Designing a minibinder for a Methylobacterium DUF5615 protein

The target is a DUF5615 domain-containing protein from Methylobacterium.

Target sequence: MKRPWPTPPLPEAAPAKLIIRVLLDEGVPVSVARAFEGCGHVAIRHADVLAPGSDDLLVARTAQVNDATLIAIDKDMKRITGRYGEADPKFQLLNVIKIGCSEPLAAARIEQAMQLIELEWRFRCQQRGRRLYIEIGPHWIRTHR

Starting binder: QKHERDRKRRAYRFRIKVFKNPDGDMVILAEAELIPDDDDDEEEDEEEVDEAFQILAKLMLKFSQLFDKGALDKHTHVTFRLN

Predicted structure:
């Protein structure tokens, strides 16, 4: 039987992408939310779940109860989003992406680093007691595992 | 819009440091950065910086994958240049 329409080749099987949930802290541009959503992830905006000016501890706890990685501006929340097991042990396992670049660049840098973010998330999901921790600047990237 | 002026070589630095935190867990710190040129009196084109960052992010991804496979020493510091 002749096929009247060529069947496109099936794409090669790729590892299933794990969906990342993120909570954008106040002041993170909405374009960052769209960057995550455009890659198939879930973005929760501060205004959807928190009152304006909410305390940093409440923001961090809200991310935890939503099973979300907190997206925060690098200069904010220093003692909650610290690295190397900094001060507050109840947030030691908080998943964090810190944006250390200007707001116009934030979405672009997130998009450019998305594959790395997804790799780090997969590693975190495969390991007990681990934290996703990424800092993204205009000219640098740092990760903690 | 082809530029005859030679592109500056981009210098990329990667550092991987492994240590134990006070709880006894193994912590892996990895850093990747674009190193500014010594004669950076000139402001770089935003497009060139974006292109360099895309390369930085891909290199960081590759280093993370190599580390996952155990292919890197626990204290690795690499600096190199790409066109």
């Amino acid at each position: 039987m002749k096929r009247p329409w060529p069947t496109p080749p099936l794409p090669e099987a790729a590892p299933a992408k794990l969906i990342i949930r993120v909570l954008l802290d106040e002041g993170v541009p909405v374009s960052v939310a769209r960057a995550f959503e455009g890659c198939g992830h879930v973005a929760i905006r501060h205004a959807d779940v928190l009152a304006p000016g909410s305390d940093d501890l409440l923001v961090a706890r809200t991310a935890q109860v939503n099973d979300a990685t907190l997206i925060a501006i690098d200069k904010d929340m220093k003692r909650i989003t610290g690295r190397y097991g900094e001060a507050d042990p109840k947030f030691q396992l908080l998943n964090v992406i810190k944006i250390g670049c200007s707001e116009p660049l934030a979405a672009a840098r997130i998009e450019q680093a998305m594959q790395l973010i997804e790799l780090e998330w997969r590693f975190r999901c495969q390991q007990r007691g681990r934290r996703l921790y990424i800092e993204i600047g205009p000219h640098w990237i740092r990760t903690h595992r | 819009q082809k530029h005859e002026r030679d592109r500056k070589r981009r210098a990329y630095r990667f550092r991987i440091k492994v240590f134990k935190n006070p709880d006894g867990d193994m912590v892996i710190l990895a850093e990747a950065e674009l190193i500014p040129d010594d004669d950076d009196d000139e402001e770089e084109d935003e497009e060139e910086v974006d292109e360099a960052f895309q390369i930085l992010a891909k290199l960081m991804l590759k280093f993370s994958q190599l580390f996952d496979k155990g292919a890197l020493d626990k204290h690795t510091h690499v600096t190199f240049r790409l066109n």

All structures and outcomes here are computed predictions, not laboratory measurements.

The first candidate is I28V/A30V/L61I. Binder strand residues I28 and A30 pair with the backbone of target R145 and T143, while L61, on the binder's second helix, rests against target Q115, L116 and L119. Predicted affinity is lower, so the starting design remains the baseline. The new residues keep these contacts, but binder Q65 loses target L119. Branching near the backbone may fit poorly at position 30 or 61.

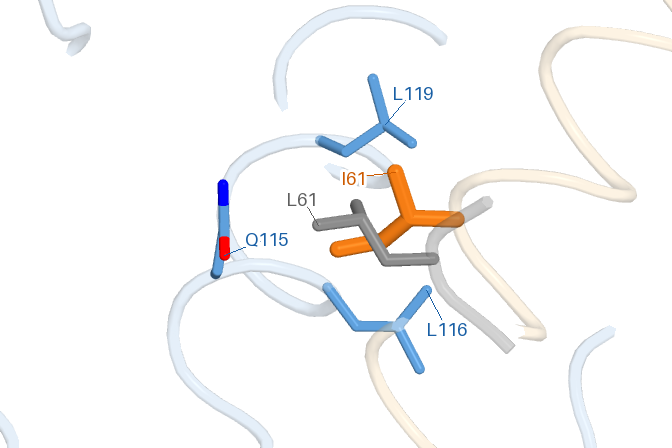
L61I beside target Q115, L116 and L119, with the old side chain gray, the new one orange and target residues blue. Each close-up shows one of several predicted models, with close polar atoms joined by dashes; the text follows the consensus of the predictions, so the two can differ.

E33Q/L56S changes a strand residue and a helix residue that both lie against target W140. The pair is expected to hurt binding badly. Binder Q33 has no lasting contact, and S56 hydrogen-bonds to the backbone of target H139, probably a poor trade for leucine's nonpolar surface.

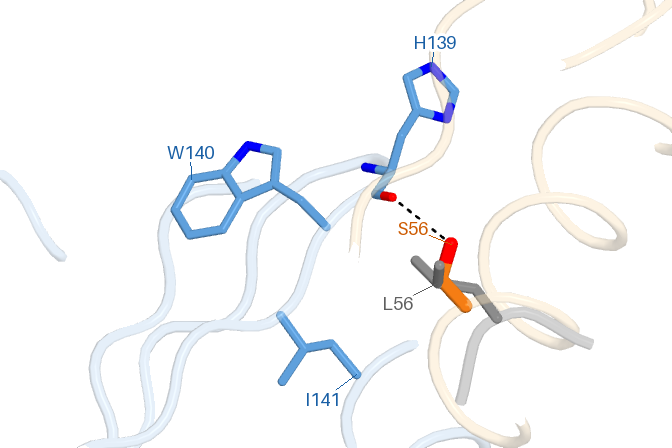
L56S with target H139, W140 and I141.

In E44L/V49A/D68E, the binder's loop residue E44 starts without a stable partner. On its helix, V49 grazes target R109, P138 and H139, and D68 forms a salt bridge with target R145. Predicted affinity is higher, and all three substitutions enter the baseline. Binder L44 meets target H139, and A49 stays peripheral. Binder E68 keeps the bridge and adds target F123, a hydrogen bond to Q127 and a bridge to R130. Glutamate's extra reach is a plausible contributor, though it is not tested alone.

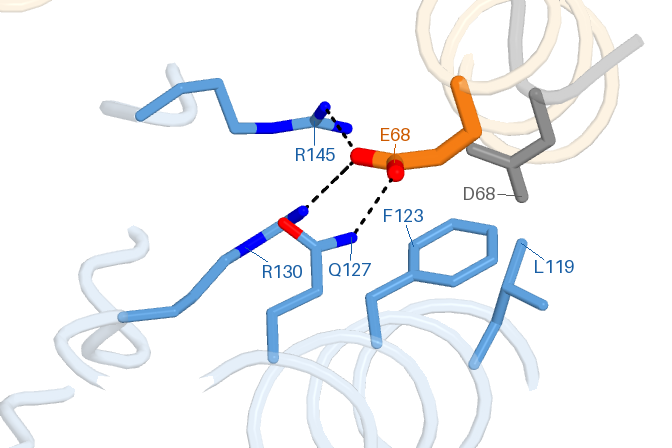
D68E among target L119, F123, Q127, R130 and R145.

Q54H/F67D replaces helix residues that lean on target Q112 and R145, respectively. It is predicted to be strongly deleterious. Binder H54 only brushes its partner, and although D67 forms a salt bridge with target R145, binder L61 loses target L116. The new charge pair apparently cannot repay the lost packing.

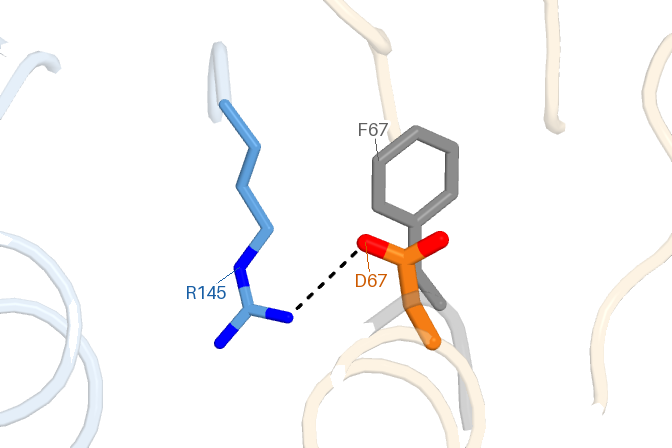
F67D next to target R145.

L29N/E33V alters the binder strand, where L29 lies against target W140 and R142, and E33 now has no persistent contact. This is predicted to improve binding and becomes the baseline. Binder N29 hydrogen-bonds to target R142, while V33 stays unengaged. An amide may suit the arginine better than leucine does, or valine may help by favoring strand structure.

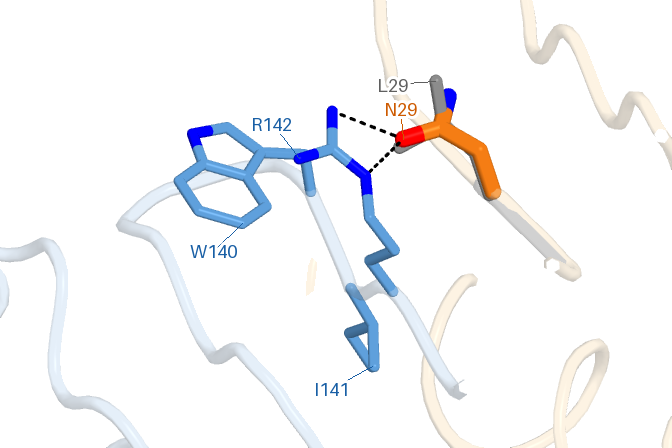
L29N with target W140, I141 and R142.

Next comes E43R/L56M/A57V. The binder's loop residue E43 skims target H139, its helix residue L56 rests on that histidine, and A57 lightly meets target Q112, A113 and I141. The set is expected to hurt. Binder R43 has no regular partner, M56 spreads over target H139, W140 and I141, and V57 presses on target A113. Binder A32 loses a hydrogen bond to target H139, so the added bulk may disturb the strand.

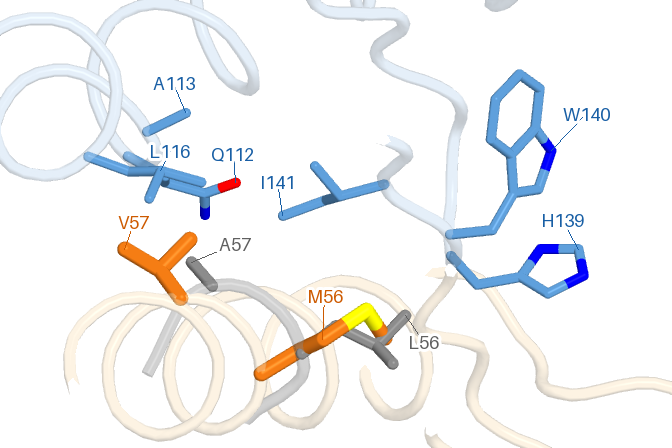
L56M and A57V with target Q112, A113, L116, H139, W140 and I141.

D23N/N29E/A57M changes the same alanine, along with binder D23, a loop residue against target R83 and Y84, and N29, the partner of target R142. Predicted affinity is much lower. Binder N23 keeps only the tyrosine, E29 bridges to target R142, and M57 reaches target A113, L116 and I141. Binder F53 loses target I141, suggesting that methionine competes for its space.

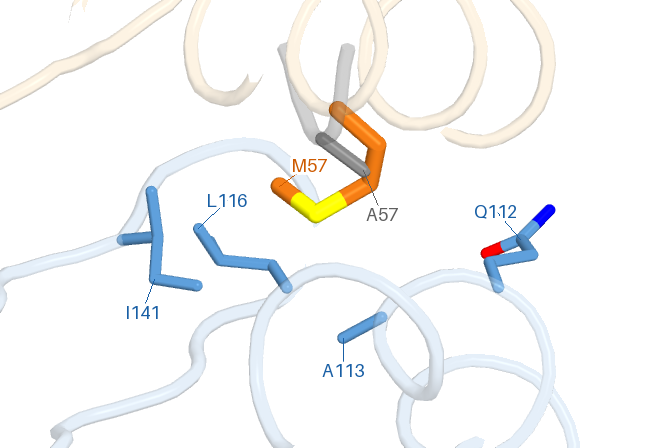
A57M facing target Q112, A113, L116 and I141.

I28V/N29E changes strand neighbors: binder I28 now pairs with the backbone of target T143, and N29 bonds to target R142. The candidate is predicted to impair binding. The backbone pairing survives and the glutamate gains a salt bridge to the arginine, so the contacts do not explain the decline.

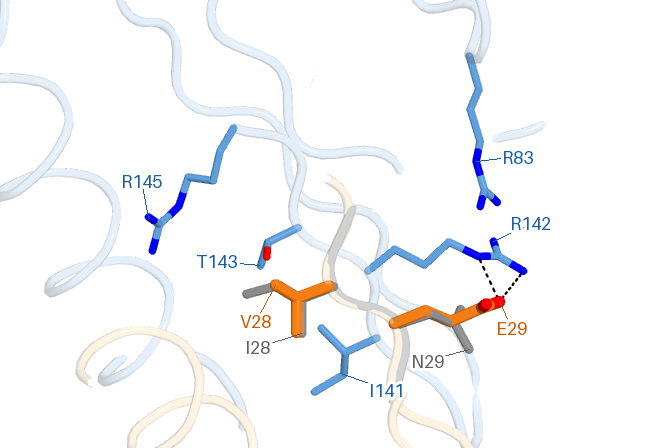
I28V and N29E with target R83, I141, R142, T143 and R145.

H3Q/N29E/A57M combines a change at binder H3, which has no settled target contact, with those at the asparagine on target R142 and the alanine near target A113. A large drop in predicted affinity follows. Binder Q3 stays unengaged, E29 bridges to target R142, and M57 again takes over target I141 from binder F53. Crowding is again a reasonable suspect.

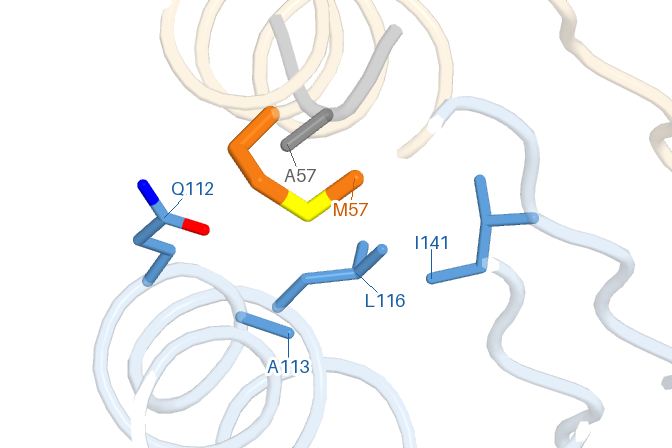
A57M beside target Q112, A113, L116 and I141.

In E31I/D50T/A57M, binder E31 starts against target W140, D50 has a salt bridge to target R109 and a hydrogen bond to Q112, and binder A57 makes only light contact. The combination is predicted to be deleterious. Binder I31 adds target H139, T50 keeps hydrogen bonds but no bridge, and F53 once more loses target I141. Every enlargement of position 57 has accompanied a decline, which suggests limited room.

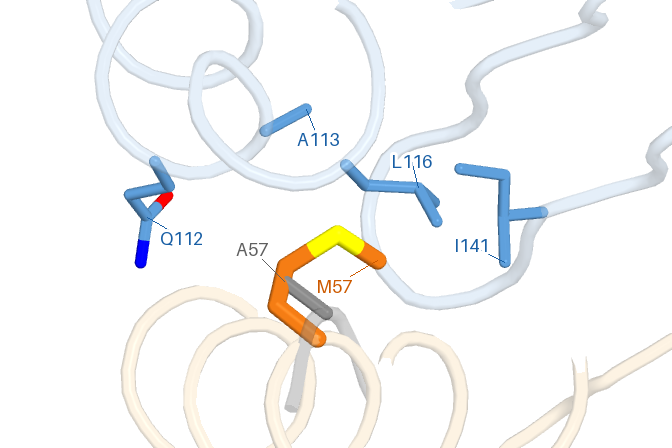
A57M and target Q112, A113, L116 and I141.

I28V/Q65I replaces the strand residue paired with target T143 and a helix residue resting on target L119. Predicted affinity is about the same, and the baseline stays. Both contacts persist. Valine seems tolerable at binder position 28, pointing to N29E as the likelier cost in I28V/N29E.

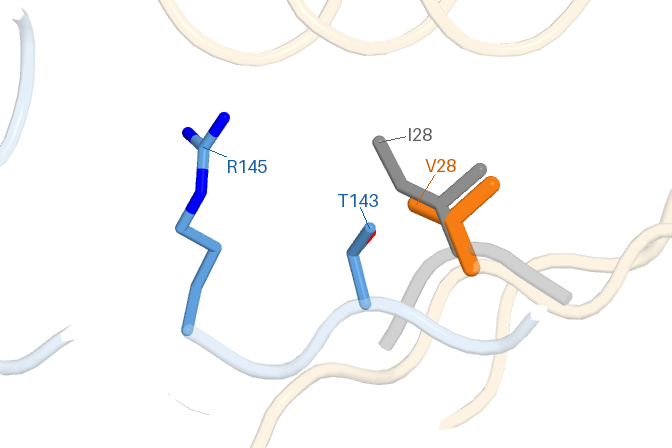
I28V with target T143 and R145.

A30V/Q65I repeats that substitution beside target L119 and changes binder A30, now paired with the backbone of target I141. It is predicted to impair binding severely. Binder I65 keeps its contact, but V30 comes away from the target, and binder M26 and I28 lose their backbone bonds. Since Q65I appeared tolerable, valine probably disrupts the strand pairing.

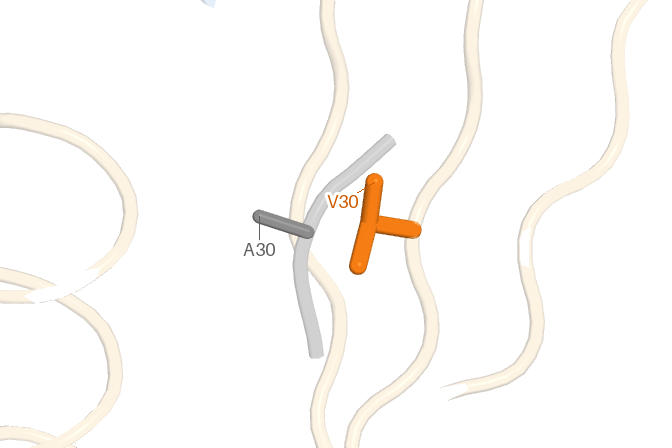
A30V, with the old binder laid onto the new pose and no target residue near enough to draw.

A30E/S64T changes that alanine opposite target I141, plus binder S64, which hydrogen-bonds to target E120. Predicted affinity is far lower. Binder E30 pairs with target T143 instead and bridges to R145, but sits near the like charge of target E120. Binder T64 meets target L119, F123 and R145. The strand has slipped, plausibly because its baseline alignment needs a small residue at position 30.

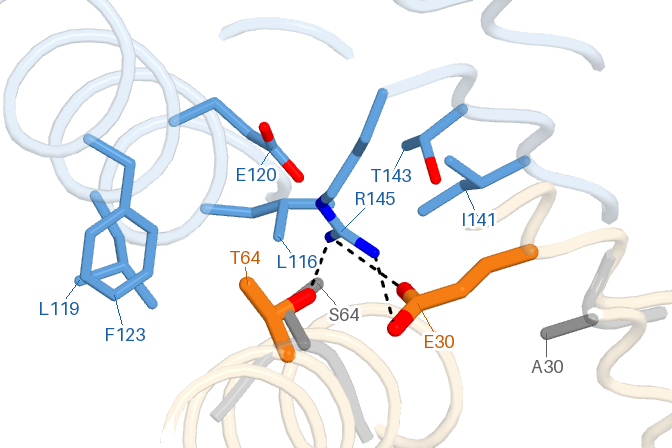
S64T and A30E with target L116, L119, E120, F123, I141, T143 and R145.

L56P/L61R/E68D spans the binder helix: L56 touches target H139, L61 covers target Q115, L116 and L119, and E68 engages target F123, R130 and R145. These substitutions are expected to hurt greatly. The binder cannot be placed reliably, so its new contacts are unknown. Proline may break the helix, and arginine would bring charge to a largely nonpolar patch.

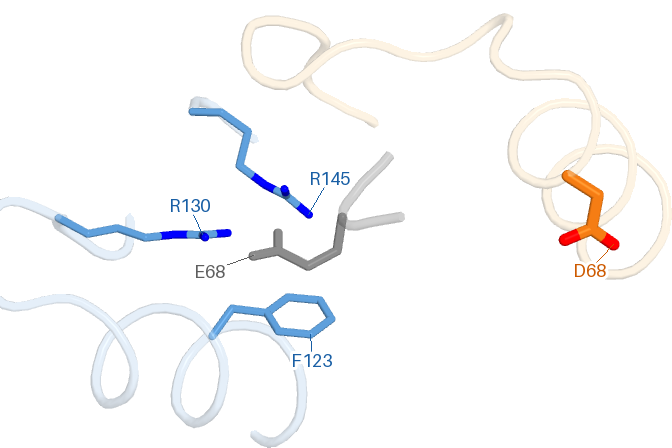
E68D laid onto the baseline pose, with target F123, R130 and R145.

V27N/F53A/L61H changes the same leucine beside target L116 and L119, binder V27 on target R142 and H144, and binder F53, nestled among target R109, Q112, A113, I136 and I141. Predicted affinity falls steeply. No trustworthy arrangement of the complex emerges, perhaps because so much hydrophobic surface goes at once.

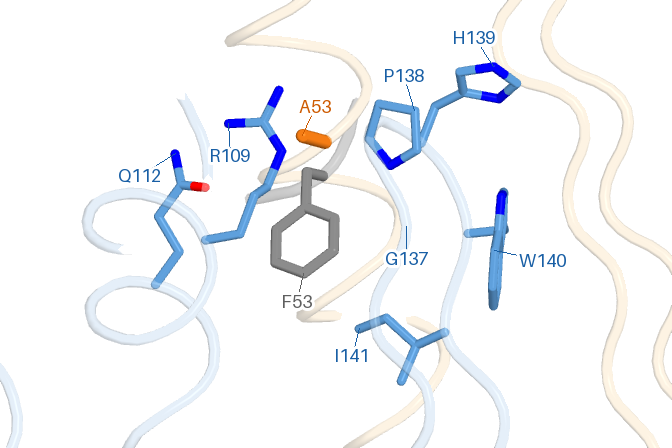
F53A laid onto the baseline pose, with target R109, Q112 and G137 through I141.

In M26L/D50T, binder M26 starts paired with the backbone of target R145, and D50 holds target R109 and Q112. The pair is predicted to impair binding. Leucine preserves the backbone bond, while threonine again reduces the salt bridge to a hydrogen bond. Both candidates with D50T decline, suggesting that the charge matters.

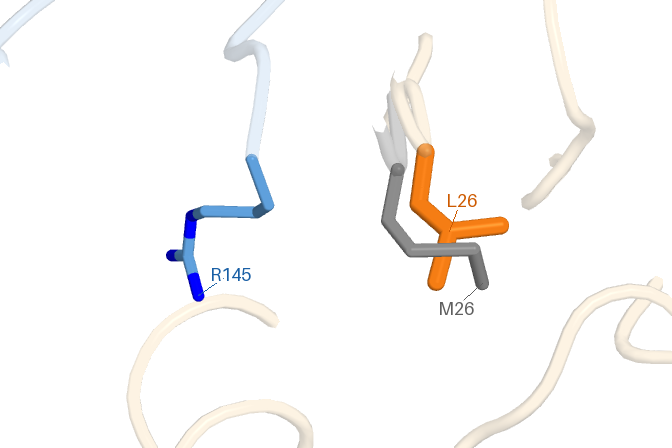
M26L beside target R145.

A49M/F53Y enlarges binder A49, now against target H139, and the ring that reaches target A113, I136 and I141. Predicted affinity is lower. Binder M49 makes only glancing contact, and Y53 exchanges target A113 and I136 for P138 and H139. Tyrosine's hydroxyl may be unwelcome in that nonpolar recess.

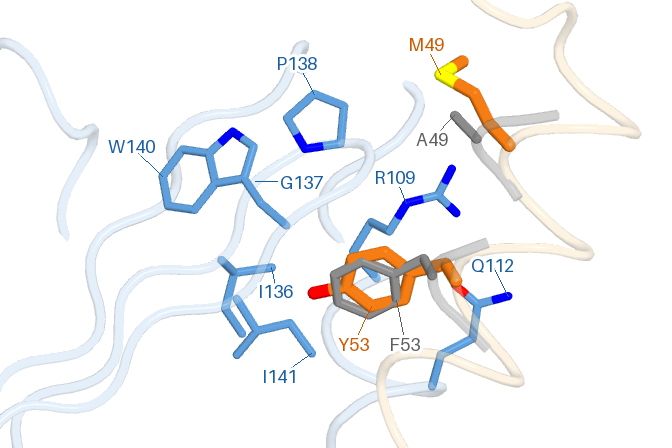
F53Y and A49M with target R109, Q112, I136, G137, P138, W140 and I141.

D23E/E68Q alters the loop residue on target R83 and Y84 and the glutamate bridging target R130 and R145. It is predicted to be neutral and is not carried forward. Binder E23 sits by the similarly charged target E86, while Q68 keeps target F123 and hydrogen-bonds to R130. A long polar side chain may be enough at position 68, even without a negative charge.

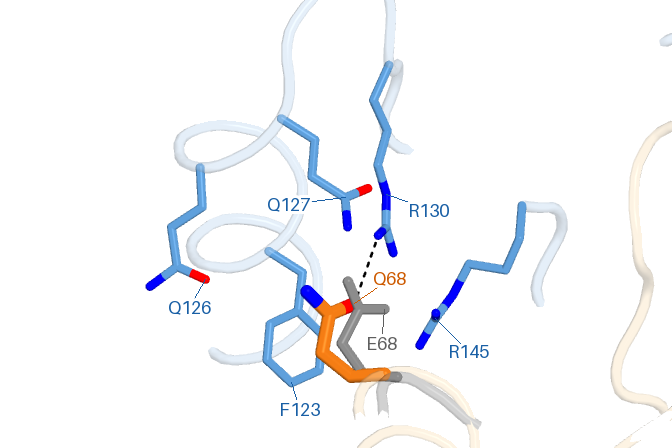
E68Q among target F123, Q126, Q127, R130 and R145.

D25S/L44T/E68K changes that same glutamate, binder D25, which bridges to target R83, and L44, which grazes target H139. The set is predicted to be highly deleterious. Binder S25 turns to target H144, T44 rests on target H139, and K68 retains only target F123. Losing these salt bridges while placing lysine near arginines is the likely cost.

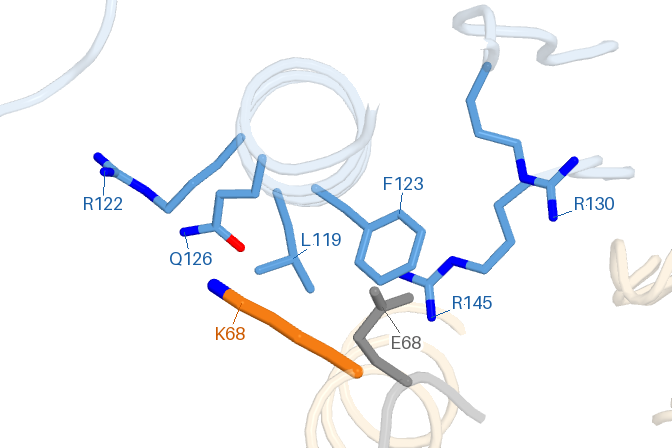
E68K among target L119, R122, F123, Q126, R130 and R145.

The best design by predicted affinity carries L29N/E33V/E44L/V49A/D68E: QKHERDRKRRAYRFRIKVFKNPDGDMVINAEAVLIPDDDDDEELDEEEADEAFQILAKLMLKFSQLFEKGALDKHTHVTFRLN

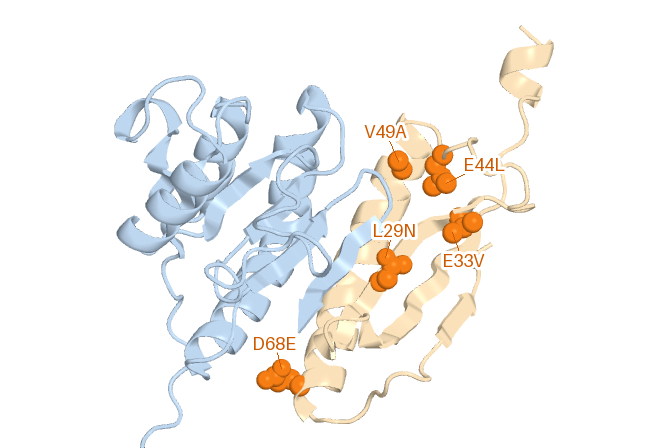
The final complex, with the target pale blue, the binder pale orange and the substituted side chains as orange spheres.

The predictions favor a binder that pairs a strand with the target's last strand and lays a helix alongside. Binder positions 26, 28, 30 and 32 bond to the backbone of target R145, T143, I141 and H139, an alignment two residues from the starting one. Along the binder strand, alanine appears best at 30 and a neutral amide at 29.

On the binder helix, the favored pattern is hydrophobic F53, L56, M60 and L61 around a small A57, with F67 against target R145. Aspartate at 50 complements target R109, and glutamate or glutamine at 68 reaches target F123 and R130. Because the substitutions come in groups, these preferences are inferences. The predictions argue against bulk at binder positions 30 and 57, polar replacements or proline on the hydrophobic face, and positive charge at 68.